# A nanobody against a Spirochaetaceae copper chaperone

The target, a copper chaperone from a Spirochaetaceae bacterium: MGLFAKKKSRMLLTVPEMSCGHCEAKIQTLLGALPQVKEVKADSKSKIATLTLEQDAEPSLESISEALSGSGYSAQPKA

The starting nanobody: QVQLQQSGGGLVQAGGSLRLSCAASGRSFSIYPLGWFRQAPGKEREFVGGIIFRGGITTYADSVRGRFTISRDDAKATVYLQMNSLKPEDTAVYYCATVELDPSEGFGRVERIWGQGTQVTVSS

Folding the sequences together gives this model.
């Protein structure tokens, strides 16, 4: 058993308003447009969006809020 | 469909400056984010900095913060990367990338549209 520590950076957000599959797709599109974000997986059941980030790149909460502006969705860091 | 045309690279001595340009054709430029990335030989692509949305929020990788500045000229549909205090470690091919969103295409996975790349070489 080896020590494996090398993983891509991730950011987890709670999105309380995400209630269905159409919500998942919209969240993935809006947050996926951020330049620091490689991929977004949104799960309406848990209401969590998981952002896979470019190496050593983390979007600010301001950037995330702006990406969602006018959409009806809000996001907060899960930790 | 938006297309990105890059210019402004070249060879410069350490400590010097260059300005890269990324010009877009299309209408999505001012409301969609644009990122700068770079890839040195034998390394994976890395994020350099970006400018997002109508508010013009800029963000930078730690390795370039304080040295690189992103600005935008909406009338020319062009984003600039001003690179100051250049180091040999900044040597790479630099790419700009954006996302064109079309609601008629549906929502889901977002694919980036990339510029052609611009070589920057910083000699000691």
């Amino acid at each position: 058993m080896g020590l494996f520590a090398k993983k891509k950076s991730r950011m987890l957000l709670t999105v309380p308003e995400m209630s269905c599959g159409h919500c998942e797709a919209k969240i993935q599109t809006l947050l996926g447009a951020l330049p620091q974000v490689k991929e977004v997986k949104a799960d309406s059941k848990s209401k969590i969006a998981t952002l896979t980030l470019e190496q050593d790149a983390e979007p600010s909460l301001e950037s995330i809020s702006e990406a969602l502006s006018g959409s009806g969705y809000s996001a907060q860091p899960k930790a | 469909q938006v297309q990105l045309q890059q210019s402004g690279g070249g060879l410069v001595q350490a400590g010097g400056s260059l300005r890269l340009s990324c010009a877009a054709s299309g209408r999505s430029f001012s409301i969609y984010p644009l990122g700068w990335f770079r890839q040195a030989p034998g390394k994976e692509r890395e994020f350099v900095g970006g400018i997002i949305f109508r508010g013009g929020i800029t963000t930078y990788a730690d390795s370039v913060r304080g040295r690189f500045t992103i600005s935008r000229d909406d009338a020319k549909a062009t984003v600039y990367l001003q690179m100051n205090s250049l180091k040999p470690e900044d040597t790479a091919v630099y790419y700009c990338a954006t996302v064109e969103l079309d609601p008629s295409e549906g929502f889901g996975r977002v694919e980036r549209i990339w510029g052609q790349g611009t070589q920057v070489t910083v000699s000691s």

The site spans a helix carrying target Thr29 and Ala33, the following loop through Pro35, the region around Glu54, and a second helix carrying Glu66. Both chains are numbered sequentially, without antibody conventions. Every structure and binding outcome here is computed, with no measured affinity behind it. Mutations are always in the binder, and each mutant is compared with the parent sequence, the best design so far.

## CDR2 and CDR3 contacts

If we introduce glutamine in place of Tyr32, leucine in place of Ile52 and leucine in place of Val110, should we expect improvement?

Result: Yes, improvement is expected, and all three mutations carry forward. Leu52 keeps target Leu34 and Pro35 and adds Ser63. Leu110, like valine, lies against target Thr29 and Gly32, while binder position 32 makes no lasting contact either way. No single mutation can take the credit.

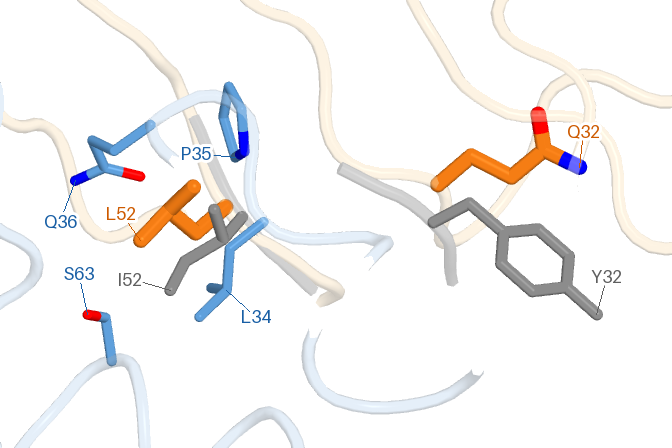
Leucine in place of Ile52 and glutamine in place of Tyr32 near target Leu34, Pro35 and Ser63, with old side chains gray, new ones orange and the target blue. In every panel, a dashed line is a polar contact in that particular model; the description keeps to bonds found in a majority of the models.

Were the binder to carry methionine in place of Thr59, how would it fare?

Result: Likely better, and this mutant becomes the parent sequence. Threonine only grazes target Gln36, whereas the longer methionine rests against it. Binder Leu52 and Arg54 also reach target Glu66, the arginine through a salt bridge, which may outweigh some lost packing on the Pro35 loop.

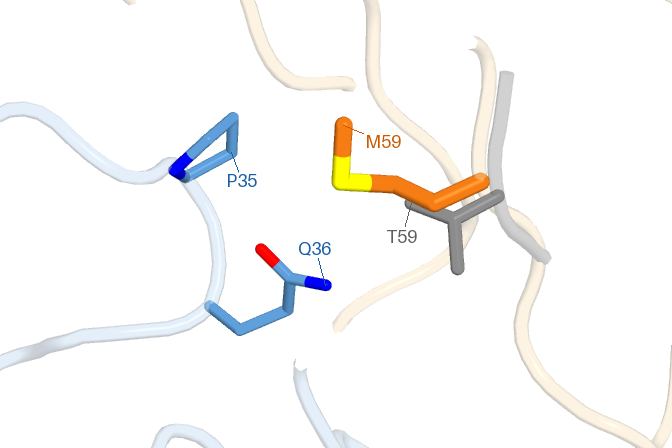
Methionine in place of Thr59, beside target Pro35 and Gln36.

Should a mutant with glutamate in place of Leu52, serine in place of Leu110 and isoleucine in place of Arg112 count as a gain?

Result: No, a large loss is predicted, with no reliable binding pose. Both leucines provide nonpolar packing in the parent sequence, and glutamate would put an acid near target Glu66. Any of the three mutations could contribute.

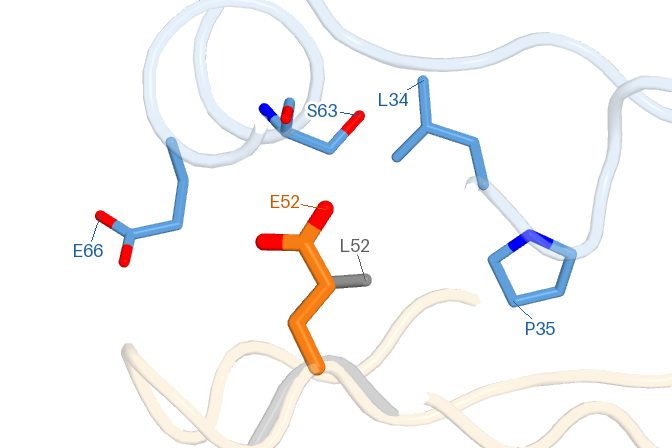
Glutamate in place of Leu52, overlaid on the parent's pose near target Leu34, Ser63 and Glu66.

Is binding enhanced by glutamate in place of Leu110?

Result: No, predicted binding is greatly diminished. Leucine covers target Thr29, Gly32 and Ala33; glutamate merely brushes Thr29, and the pose shifts. This helix face probably offers little to repay stripping water from a charge.

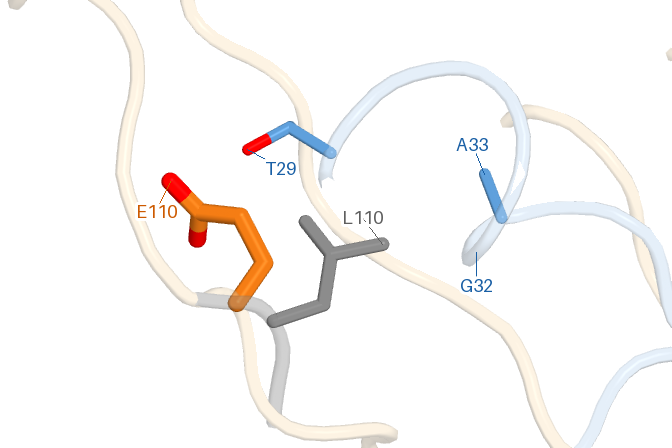
Glutamate in place of Leu110, by target Thr29, Gly32 and Ala33.

## Around the target's Pro35 loop

With asparagine in place of Gly50, should we expect improvement?

Result: No, expect a steep decline, with no dependable pose. This CDR2 glycine lightly touches target Pro35, and its lack of a side chain may leave room for the proline ring.

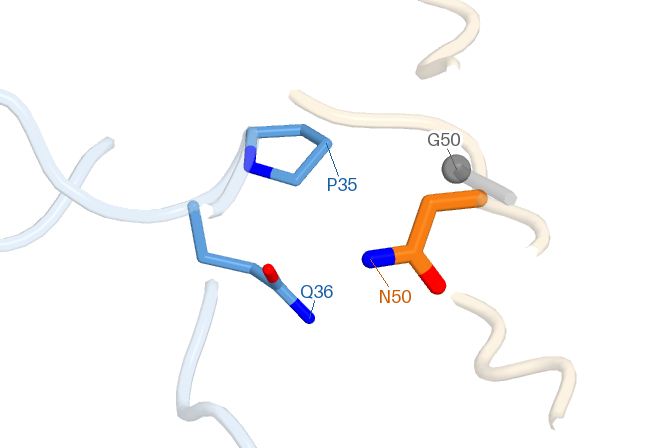
Asparagine in place of Gly50, near target Pro35 and Gln36.

How would the binder fare with threonine in place of Arg112?

Result: Likely far worse, with no convincing pose. In the parent sequence this CDR3 arginine only skims the target from Gly32 to Val37, which hardly explains the loss. In the starting design, though, it bonds to the loop's backbone and to target Glu54, a reach threonine lacks.

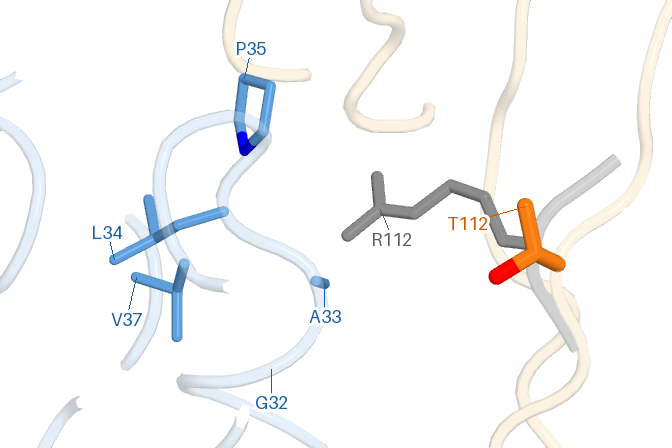
Threonine in place of Arg112, along target Gly32 to Pro35 and Val37.

Does asparagine in place of Gly35 give a gain in binding?

Result: No, the prediction is a large loss, and the pose is uncertain. Binder Gly35, like Gly50, sits just within reach of target Pro35. An added side chain plausibly crowds the same space.

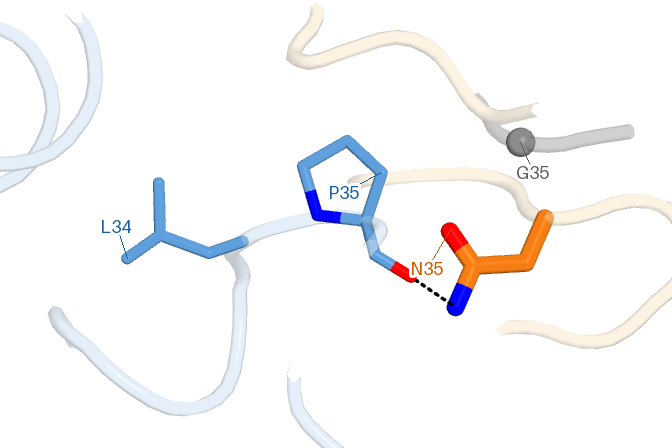
Asparagine in place of Gly35, near target Leu34 and Pro35.

Does serine in place of Leu52 enhance binding?

Result: No, computed binding falls sharply. Serine makes a hydrogen bond to target Glu66 but gives up leucine's packing against Leu34, Ser63 and Glu66. That bond seems a poor trade for nonpolar bulk.

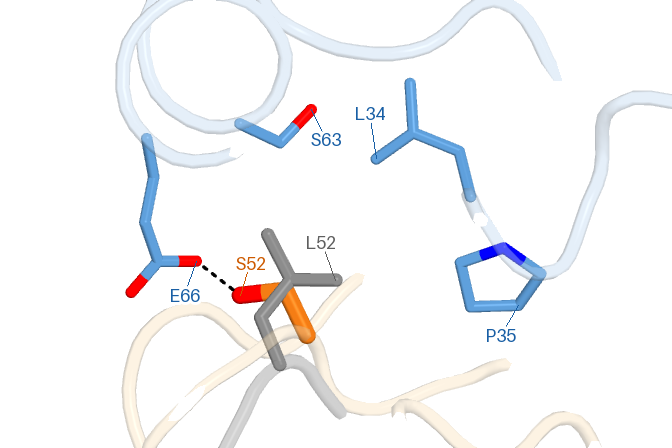
Serine in place of Leu52, among target Leu34, Ser63 and Glu66.

If we put serine in place of Pro33, should the binder improve?

Result: Yes, improvement is expected, and the mutation joins the parent sequence. Serine keeps the contact with target Pro35 and hydrogen-bonds to the backbone of target Ala33, a bond proline cannot donate and a likely source of the gain. Binder Gln32 now meets Ala33, and Leu52 trades target Leu34 and Ser63 for Ala33 and Ala67, while Met59 leaves Gln36.

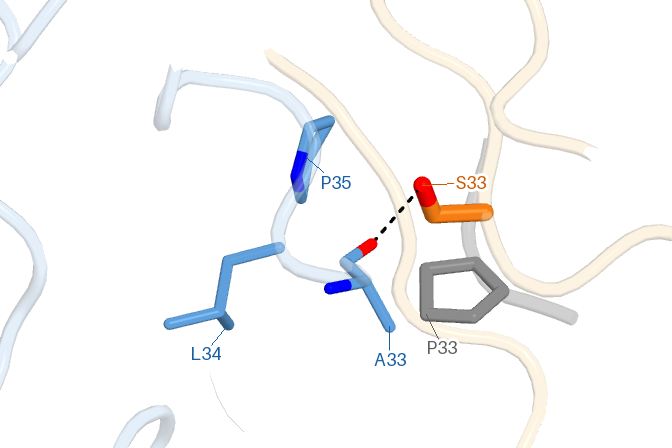
Serine in place of Pro33, against target Ala33, Leu34 and Pro35.

## The Thr29 and Ala33 helix

How would a mutant fare with serine in place of Gly55, tyrosine in place of Phe107 and phenylalanine in place of Leu110?

Result: Likely worse. Ser55 presses more closely on target Glu66, and Tyr107 keeps Ala25 while exchanging His22 for Lys26 and Thr29. Phe110 retains target Thr29 but loses Gly32, and binder Gln32 and Leu52 leave Ala33. The larger side chains may fit less well, but their effects cannot be separated.

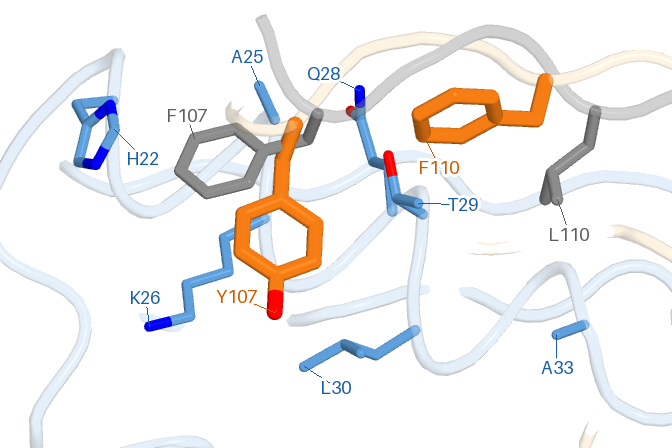
Tyrosine in place of Phe107 and phenylalanine in place of Leu110, along target His22, Ala25, Lys26 and Thr29.

Should aspartate in place of Ser33 be considered a gain?

Result: No, a heavy loss is predicted, without a trustworthy pose. Serine's hydroxyl can donate a hydrogen bond to the backbone of target Ala33. A carboxylate cannot, and it would probably bury a charge beside Pro35.

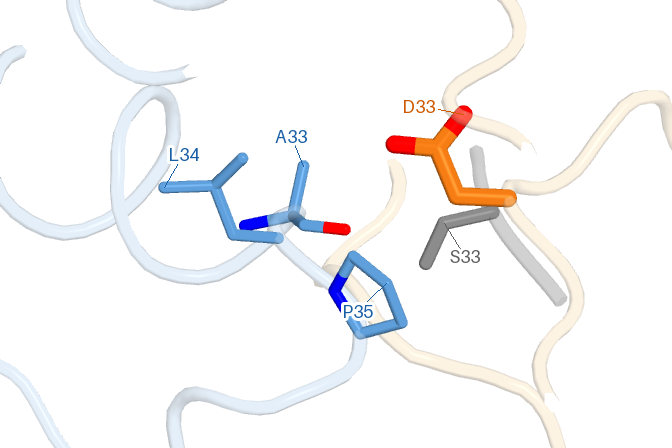
Aspartate in place of Ser33, overlaid on the parent's pose at target Ala33 and Pro35.

Is binding enhanced by lysine in place of Ser33, arginine in place of Gly55 and leucine in place of Val99?

Result: No, modelled binding is much weaker, and no clear pose emerges. Binder Ser33 and Val99 both lie near target Ala33, where larger side chains may not fit, while Gly55 borders Glu66. The blame cannot be assigned to one mutation.

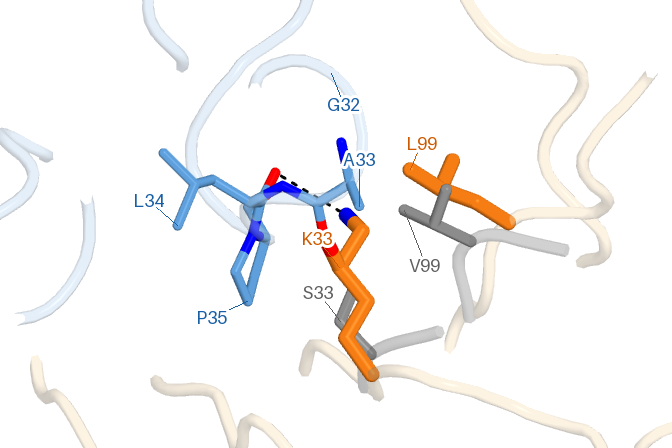
Lysine in place of Ser33 and leucine in place of Val99, near target Gly32 to Pro35.

## The Glu66 helix and nearby Ala33

With threonine in place of Ser33, glutamate in place of Leu52 and arginine in place of Gly55, should we expect improvement?

Result: No, expect a decline. Thr33 preserves the hydrogen bond to target Ala33, and Arg55 forms a salt bridge with target Glu66. Glu52, however, loses target Ala33 and Ala67 and sets its negative charge beside Glu66. That repulsion is a plausible cause, though it is not tested alone.

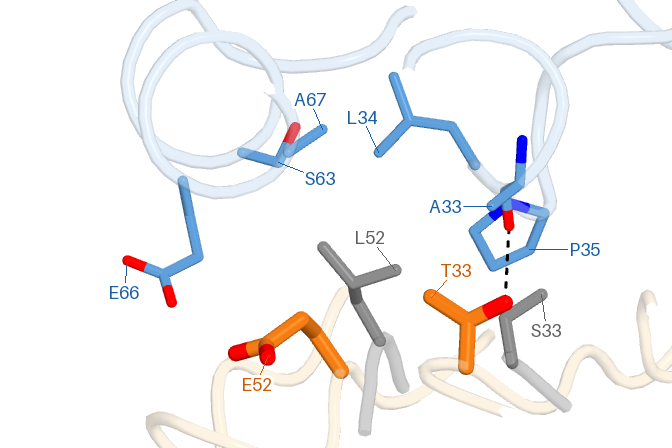
Glutamate in place of Leu52 and threonine in place of Ser33, near target Ala33, Pro35, Glu66 and Ala67.

Were the binder to carry glutamate in place of Ile57, how would it fare?

Result: Likely far worse. Isoleucine lies across target Ser63 and Glu66; glutamate hydrogen-bonds to Ser63 but loses Glu66. With target Glu62 also nearby, this surface probably disfavors another acid.

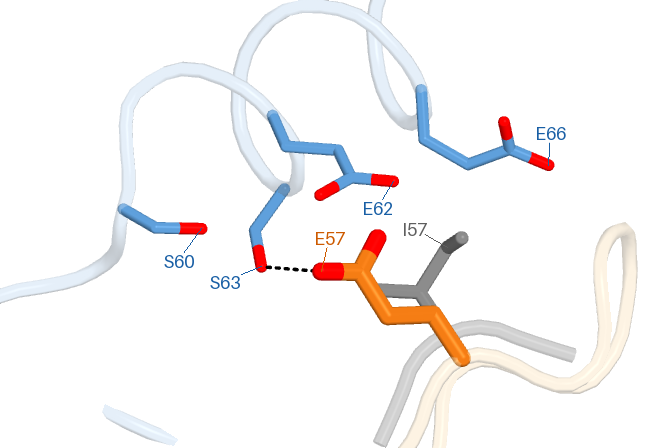
Glutamate in place of Ile57, by target Glu62, Ser63 and Glu66.

Is the mutant with glutamate in place of Arg54 a gain-of-binding variant?

Result: No, it is predicted to lose a great deal. Arginine hydrogen-bonds to the backbone of target Glu66 and Ser69, while glutamate scarcely reaches Glu66. Losing a long hydrogen-bond donor likely matters, and binder Leu52 also slips off target Ala33 and Ala67.

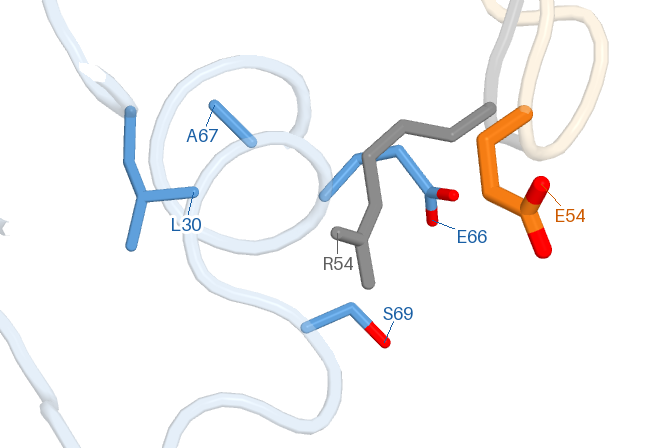
Glutamate in place of Arg54, near target Glu66, Ala67 and Ser69.

Is binding enhanced by tryptophan in place of Gln32, asparagine in place of Arg54 and asparagine in place of Gly55?

Result: No, predicted binding drops steeply. Trp32 contacts target Leu30 instead of Ala33, and Asn55 hydrogen-bonds to Glu66. The short Asn54 loses arginine's backbone bonds, which echoes the previous mutant, although the other mutations may share responsibility.

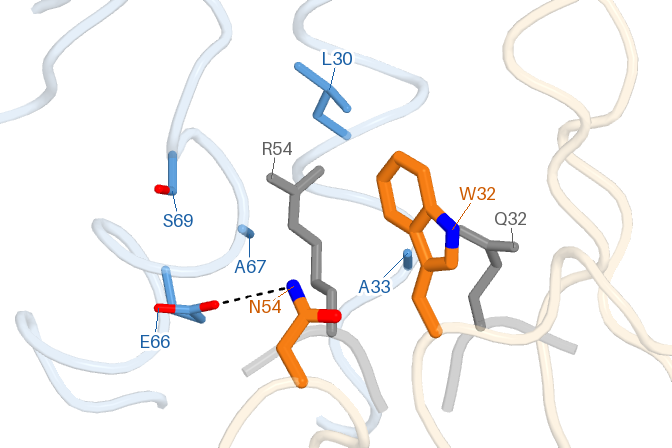
Asparagine in place of Arg54 and tryptophan in place of Gln32, near target Leu30, Ala33, Glu66 and Ser69.

If we introduce tyrosine in place of Ser33, should the binder improve?

Result: No, expect a large decline. The ring spreads over target Ala33, Leu34 and Pro35, but the backbone hydrogen bond disappears and binder Leu52 leaves Ala33 and Ala67. New contacts elsewhere, including a salt bridge from binder Asp62 to target Lys7, apparently fail to compensate.

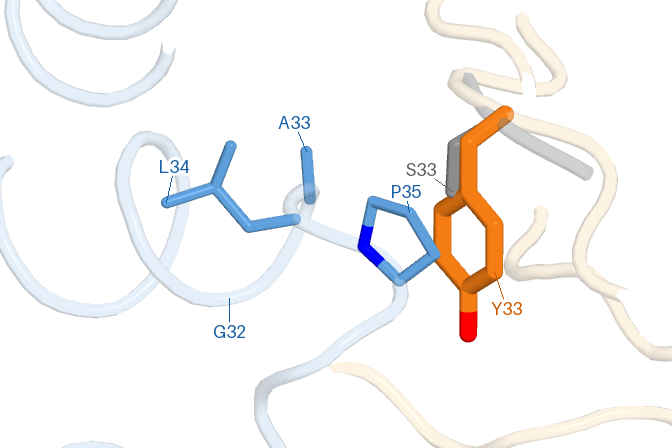
Tyrosine in place of Ser33, over target Ala33, Leu34 and Pro35.

## The whole interface

The best design carries Gln32, Ser33, Leu52, Met59 and Leu110. It has a confidently modelled interface and is predicted to bind far better than the starting nanobody.

Its sequence: QVQLQQSGGGLVQAGGSLRLSCAASGRSFSIQSLGWFRQAPGKEREFVGGILFRGGITMYADSVRGRFTISRDDAKATVYLQMNSLKPEDTAVYYCATVELDPSEGFGRLERIWGQGTQVTVSS

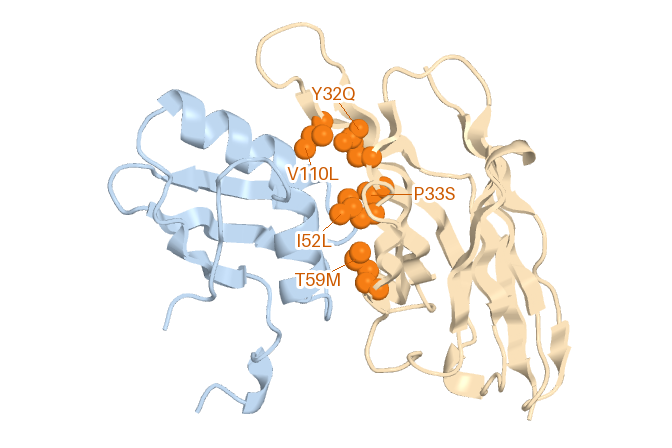
The final complex, with the target pale blue, the binder pale orange and side chains that differ from the start as orange spheres.

At the center, the predictions favor a small, uncharged hydrogen-bond donor at binder position 33, facing the backbone of target Ala33. They favor glycine at binder positions 35 and 50, with Phe47 and Met59 lying against target Pro35.

On the helices they favor aliphatic side chains: binder Leu110 on target Thr29 and Gly32, Leu52 on Ala33, Glu66 and Ala67, and Ile57 on Ser63 and Glu66. They also favor keeping binder Arg54, which bonds to the backbone of target Glu66 and Ser69, and Arg112, which bonds to the backbone of target Pro35 and Val37 and, like framework Arg45, pairs with target Glu54.

The predictions disfavor acids near target Glu66 or against the Thr29 helix, added bulk beside target Pro35, and giving up nonpolar packing for a polar contact.